Student: The target is cytochrome C from Gammaproteobacteria: MGIAAQVCAAEPMPDHSMAERGRYIAQVSGCNDCHTSGYLLNDGNVPTAQWLKGDSFGWRGPWGTTYPPNLRIFVSNMSEDEWVITAKSLKRRPPMPWFNLNAMSEPDLRALYQFIRSLGEPGQPAPAYLPPGEEPKTPYALFP

The starting nanobody is: EVQLVESGGGLVQAGGSLRLSCVASGIGDDIDEMAWYRQPPGNERDWVATIIGDKAIYADSVKGRFTVSRDNAKNTLYLQMNSLEPEDTATYYCWDRFDEIWGQGTLVTVSS

All structures and effects on binding here are computed predictions, not measurements.

For the first trial, might p.Asp32Leu make the nanobody a weaker binder?

Tutor: Yes, it is predicted to be weaker. Asp32 in CDR1 only grazes target Ser89, yet with leucine there is no reliable bound arrangement. So slight a contact doesn't explain the loss.

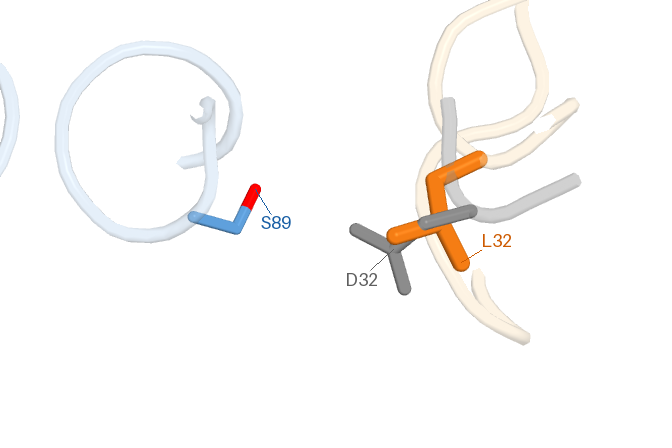
Binder p.Asp32Leu beside target Ser89, with the old side chain gray, the new one orange and target residues blue. Dashes in these pictures mark polar contacts in a single prediction; some don't hold up in repeat predictions, and the text doesn't count them.

Student: What does p.Asp32Thr do to affinity?

Tutor: It lowers predicted affinity. Threonine is smaller and more polar than leucine, but the binder's placement is again uncertain. Perhaps the negative charge removed by both mutations matters.

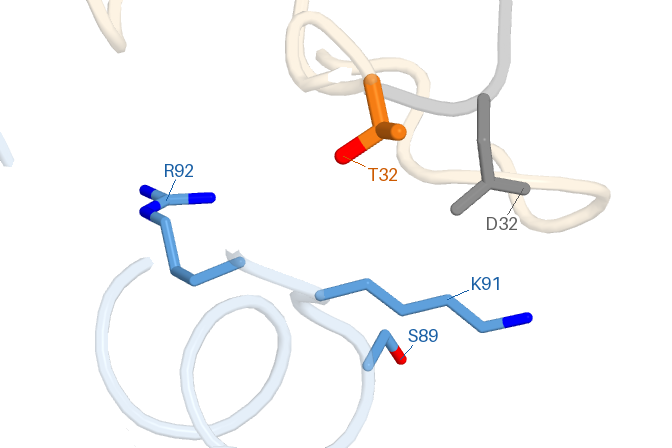
Binder p.Asp32Thr with target Ser89, Lys91 and Arg92.

Student: Suppose I say p.Arg97Val would impair recognition. True?

Tutor: True, as modelled. Arg97 in CDR3 forms a salt bridge with Glu82 and a hydrogen bond to Thr86, both on a target helix. Valine's side chain can do neither, and no dependable complex emerges.

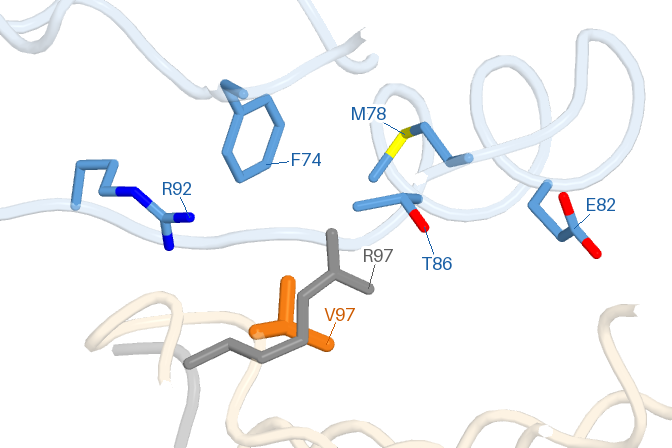
Binder p.Arg97Val with target residues including Glu82 and Thr86.

Student: What would you anticipate from p.Thr50Arg?

Tutor: A decline in predicted binding, so the starting sequence remains the best design so far. Thr50 in CDR2 hydrogen-bonds to target Glu82. Arginine offers a complementary charge but leaves the docking unresolved, possibly because it is too long for this spot.

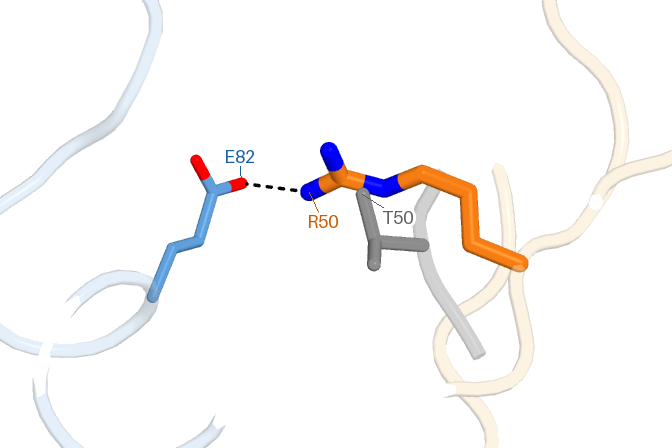
Binder p.Thr50Arg with target Glu82.

Student: I wonder whether p.Glu33Asp weakens binding.

Tutor: It is predicted to strengthen it, in fact, giving the best design so far. This CDR1 residue keeps its salt bridge to target Arg92, while framework Tyr37 gains contact with target Asn77. The shorter acid may let the binder settle closer.

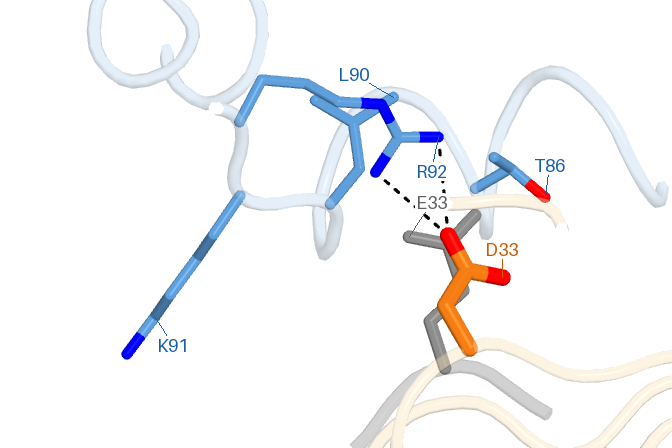
Binder p.Glu33Asp with target Thr86, Leu90, Lys91 and Arg92.

Student: Building on that, what does p.Asp33Tyr/p.Glu100Gln do to affinity?

Tutor: It lowers predicted affinity sharply, and the pair is dropped. Beforehand, binder Asp33 pairs with target Arg92, and Glu100 in CDR3 rests against target Pro69. Afterwards, the binder has no trustworthy placement. Losing the salt bridge is a plausible cause, but this trial cannot separate the mutations.

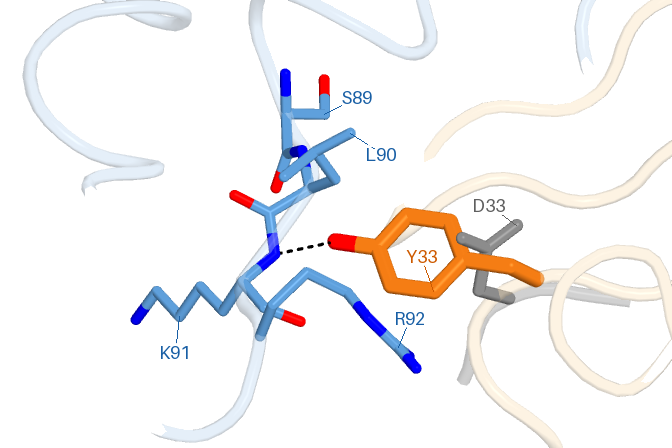
Binder p.Asp33Tyr with target Ser89, Leu90, Lys91 and Arg92.

Student: Is it true that p.Phe98Glu would impair recognition?

Tutor: Not true; modelled recognition improves, and the mutation is kept. Phe98 in CDR3 lies against the target loop of Lys91, Arg92 and Arg93. Glutamate still touches both arginines, adding a salt bridge to Arg93 and a hydrogen bond to its backbone. An acid seems to suit this basic loop better than an aromatic ring, although framework Trp47 loses its hydrogen bond to target Glu82.

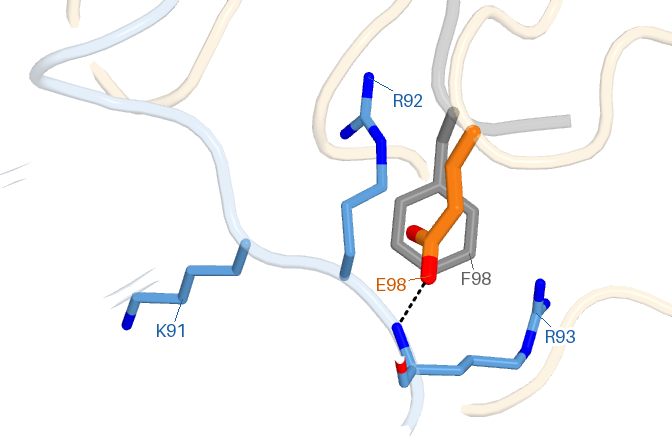
Binder p.Phe98Glu with target Lys91, Arg92 and Arg93.

Student: What outcome would you expect with p.Ile52Ala/p.Ile101Thr?

Tutor: A large predicted decline, so neither stays. Ile52 in CDR2 nestles against target Thr86, Ser89 and Leu90, whereas Ile101 in CDR3 just brushes target Ala128. The mutant yields no convincing complex. Alanine probably gives up useful nonpolar packing, though either mutation could contribute.

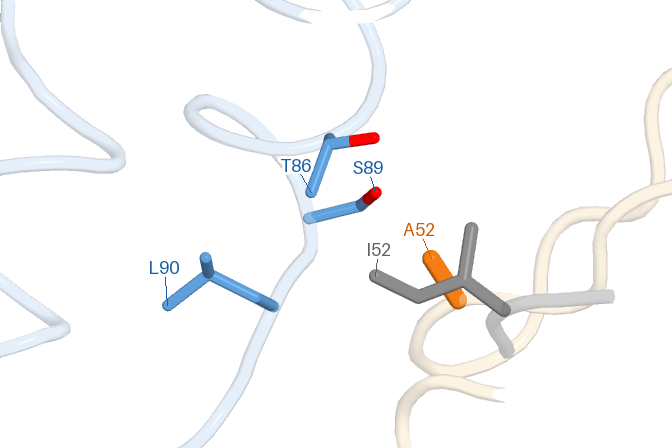
Binder p.Ile52Ala with target Thr86, Ser89 and Leu90.

Student: Could you tell me if p.Asp99Asn makes a weaker binder?

Tutor: Not weaker but stronger, by prediction, and it carries forward. Asp99 in CDR3 forms a salt bridge with target Arg93. Neutral asparagine instead meets target Ala128 and hydrogen-bonds to the backbone of Tyr129, perhaps because its amide can donate a hydrogen bond.

Elsewhere, binder Val2 reaches target Ala128, the backbone of binder Ile27 bonds to target Arg93, and binder Trp47 regains its bond to target Glu82. Binder Glu98 loses its packing and backbone bond with target Arg93 but keeps the salt bridge.

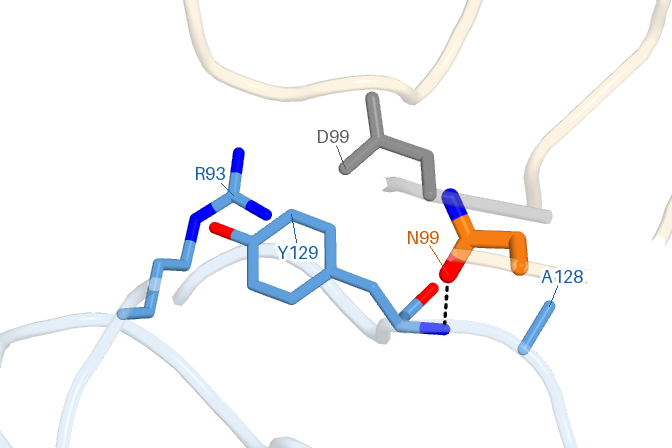
Binder p.Asp99Asn with target Arg93, Ala128 and Tyr129.

Student: How does p.Ala56Thr/p.Glu100Gln affect affinity?

Tutor: It raises predicted affinity, and both join the best design so far. Position 56 in CDR2 makes no lasting target contact with either side chain. Binder Gln100, like the glutamate before it, touches target Ile73 and hydrogen-bonds to the backbone of target Asn70, but packing against Pro69 and Asn70 is lost. These contacts don't explain the gain, and neither mutation alone can be credited.

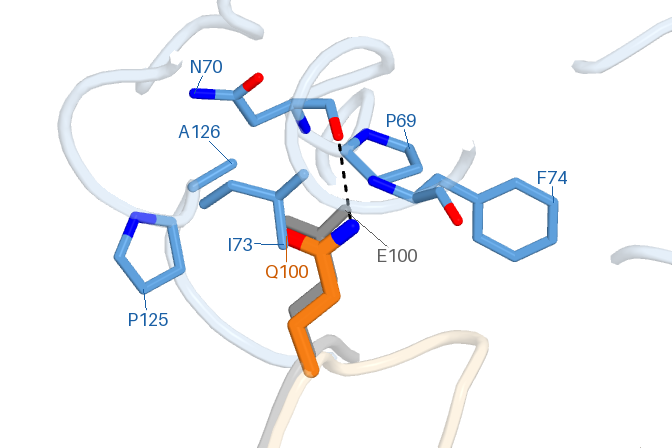
Binder p.Glu100Gln with target residues including Pro69, Asn70 and Ile73.

Student: True or false: p.Asn99Leu would impair recognition?

Tutor: True, and severely in the prediction, so Asn99 stays. Leucine leans on target Tyr129 but cannot replace the amide's hydrogen bond to its backbone. Binder Ile27 and Gln100 also lose their hydrogen bonds to the target, and binder Trp95 leaves target Ile73. Asparagine may help hold the surrounding interface in place.

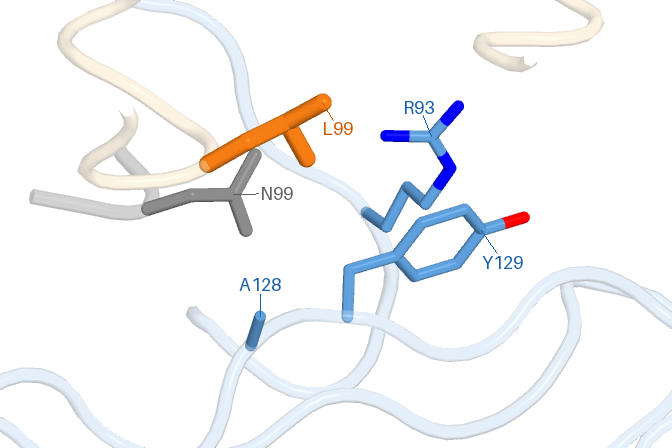
Binder p.Asn99Leu with target Arg93, Ala128 and Tyr129.

Student: What would you anticipate for p.Ile57Glu/p.Asn99Asp?

Tutor: A steep decline in computed binding, and both are set aside. Position 57 in CDR2 still touches target Ile85, but now puts a charge against that nonpolar side chain. Binder Asp99 returns to target Arg93, abandoning Ala128 and Tyr129. The same neighbouring contacts vanish as with leucine, despite gains such as a hydrogen bond from binder Lys55 to target Ser89. The earlier comparison at position 99 suggests aspartate accounts for some of the loss.

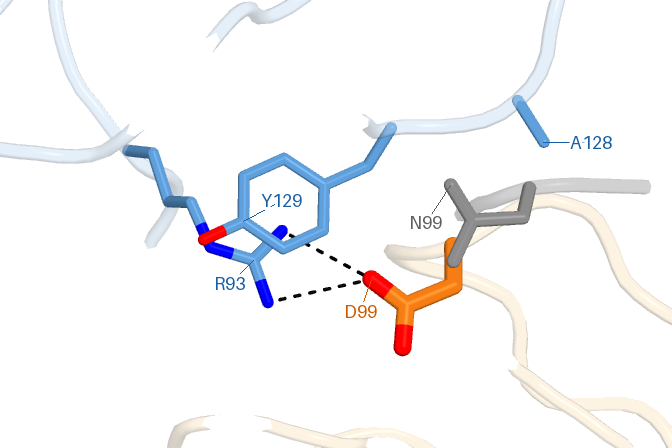
Binder p.Asn99Asp with target Arg93, Ala128 and Tyr129.

Student: I wonder if p.Arg97Val weakens the best design so far, now that its sequence has changed.

Tutor: Yes, it is predicted to bind far more weakly, so arginine remains. Without its links to target Glu82 and Thr86, the binder again cannot be placed with confidence. The accumulated mutations apparently don't replace this anchor.

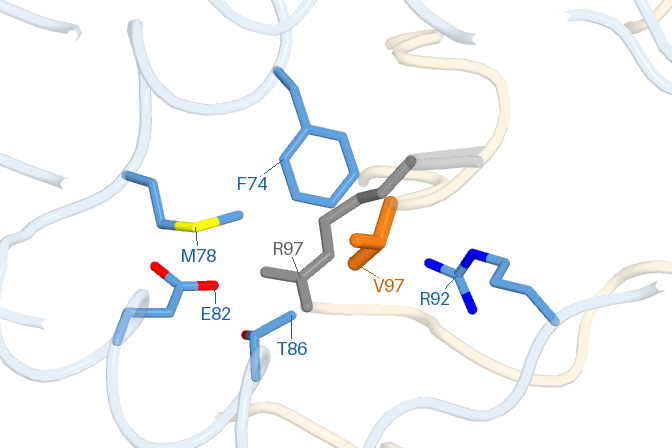
Binder p.Arg97Val with target Phe74, Met78, Glu82, Thr86 and Arg92.

Student: What does p.Asp32Glu do to affinity?

Tutor: Nothing meaningful; predicted affinity holds steady, and Asp32 is retained. The aspartate now skims target Lys91, while glutamate has no consistent partner. Alongside the earlier leucine and threonine results, this suggests that charge near the basic loop matters more than direct contact.

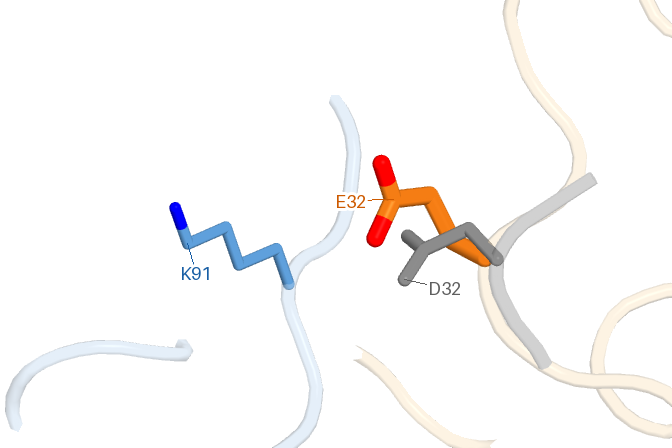
Binder p.Asp32Glu with target Lys91.

Student: Would it be true to say p.Asp33Ser impairs recognition?

Tutor: True; modelled recognition suffers greatly, so Asp33 stays. Serine reduces the salt bridge with target Arg92 to a hydrogen bond. Binder Arg97 also lets go of target Glu82 and Thr86 and lies against Phe74 and Met78 instead. The acid may therefore support both anchoring sites.

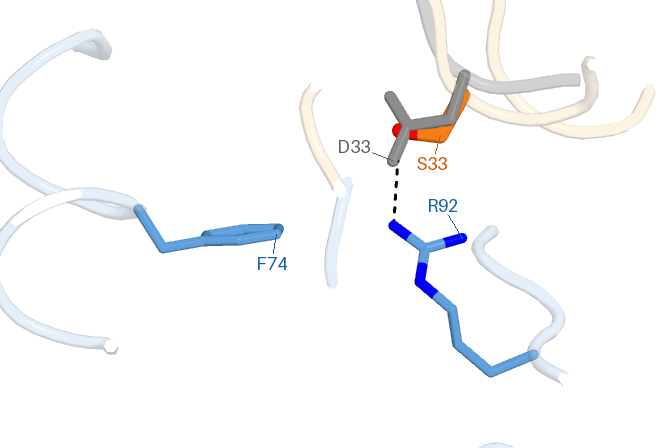
Binder p.Asp33Ser with target Phe74 and Arg92.

Student: What outcome would you expect from p.Thr50Lys/p.Trp95Asn?

Tutor: A large decline in predicted binding, and neither is kept. Where binder Thr50 hydrogen-bonds to target Glu82, lysine forms a salt bridge and also reaches the backbone of target Asn77. But framework Tyr37 and Trp47 lose their hold on Asn77 and Glu82, respectively, and Asn95 in CDR3 lacks tryptophan's contact with target Ile73. Lysine may displace its neighbours, though its effect is not isolated.

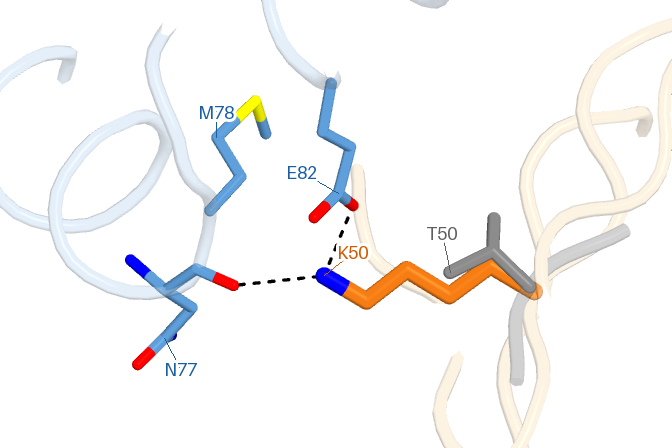
Binder p.Thr50Lys with target Asn77, Met78 and Glu82.

Student: Which design is best overall?

Tutor: The one carrying p.Glu33Asp/p.Ala56Thr/p.Phe98Glu/p.Asp99Asn/p.Glu100Gln. It is predicted to bind far better than the start, with a confidently modelled interface: EVQLVESGGGLVQAGGSLRLSCVASGIGDDIDDMAWYRQPPGNERDWVATIIGDKTIYADSVKGRFTVSRDNAKNTLYLQMNSLEPEDTATYYCWDRENQIWGQGTLVTVSS

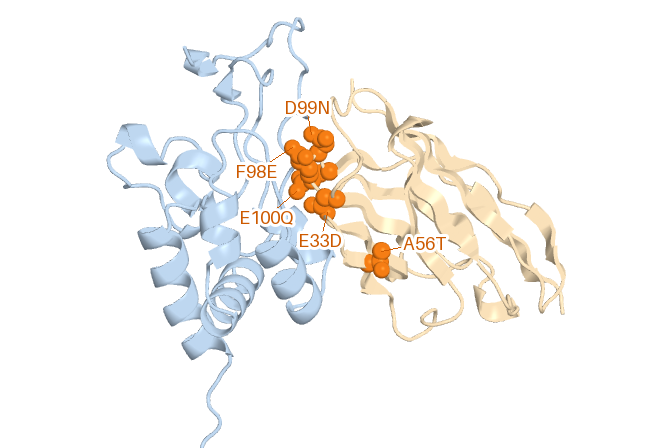
The whole final complex, with the target pale blue, the binder pale orange and side chains that differ from the start as orange spheres.

Student: So what does this target want from a binder?

Tutor: The predictions favor acids facing its basic loop: binder Asp33 for target Arg92, binder Glu98 for target Arg93, and either acid at binder position 32. Around target Glu82, they favor binder Arg97 for the salt bridge, with Thr50 and Trp47 supplying hydrogen bonds.

They also favor a neutral amide, binder Asn99, at the backbone of target Tyr129, while binder Gln100 and Tyr37 bond to the target backbone at Asn70 and Asn77. Nonpolar packing comes from binder Ile52, Ile57 and Trp95 against target Leu90, Ile85 and Ile73, respectively, though those binder positions change only in paired mutations.

The predictions argue against removing the binder's charge at 32, 33 or 97, placing leucine or aspartate at 99, or putting a long basic side chain at 50. An added salt bridge appears to help only when most of the surrounding contacts survive.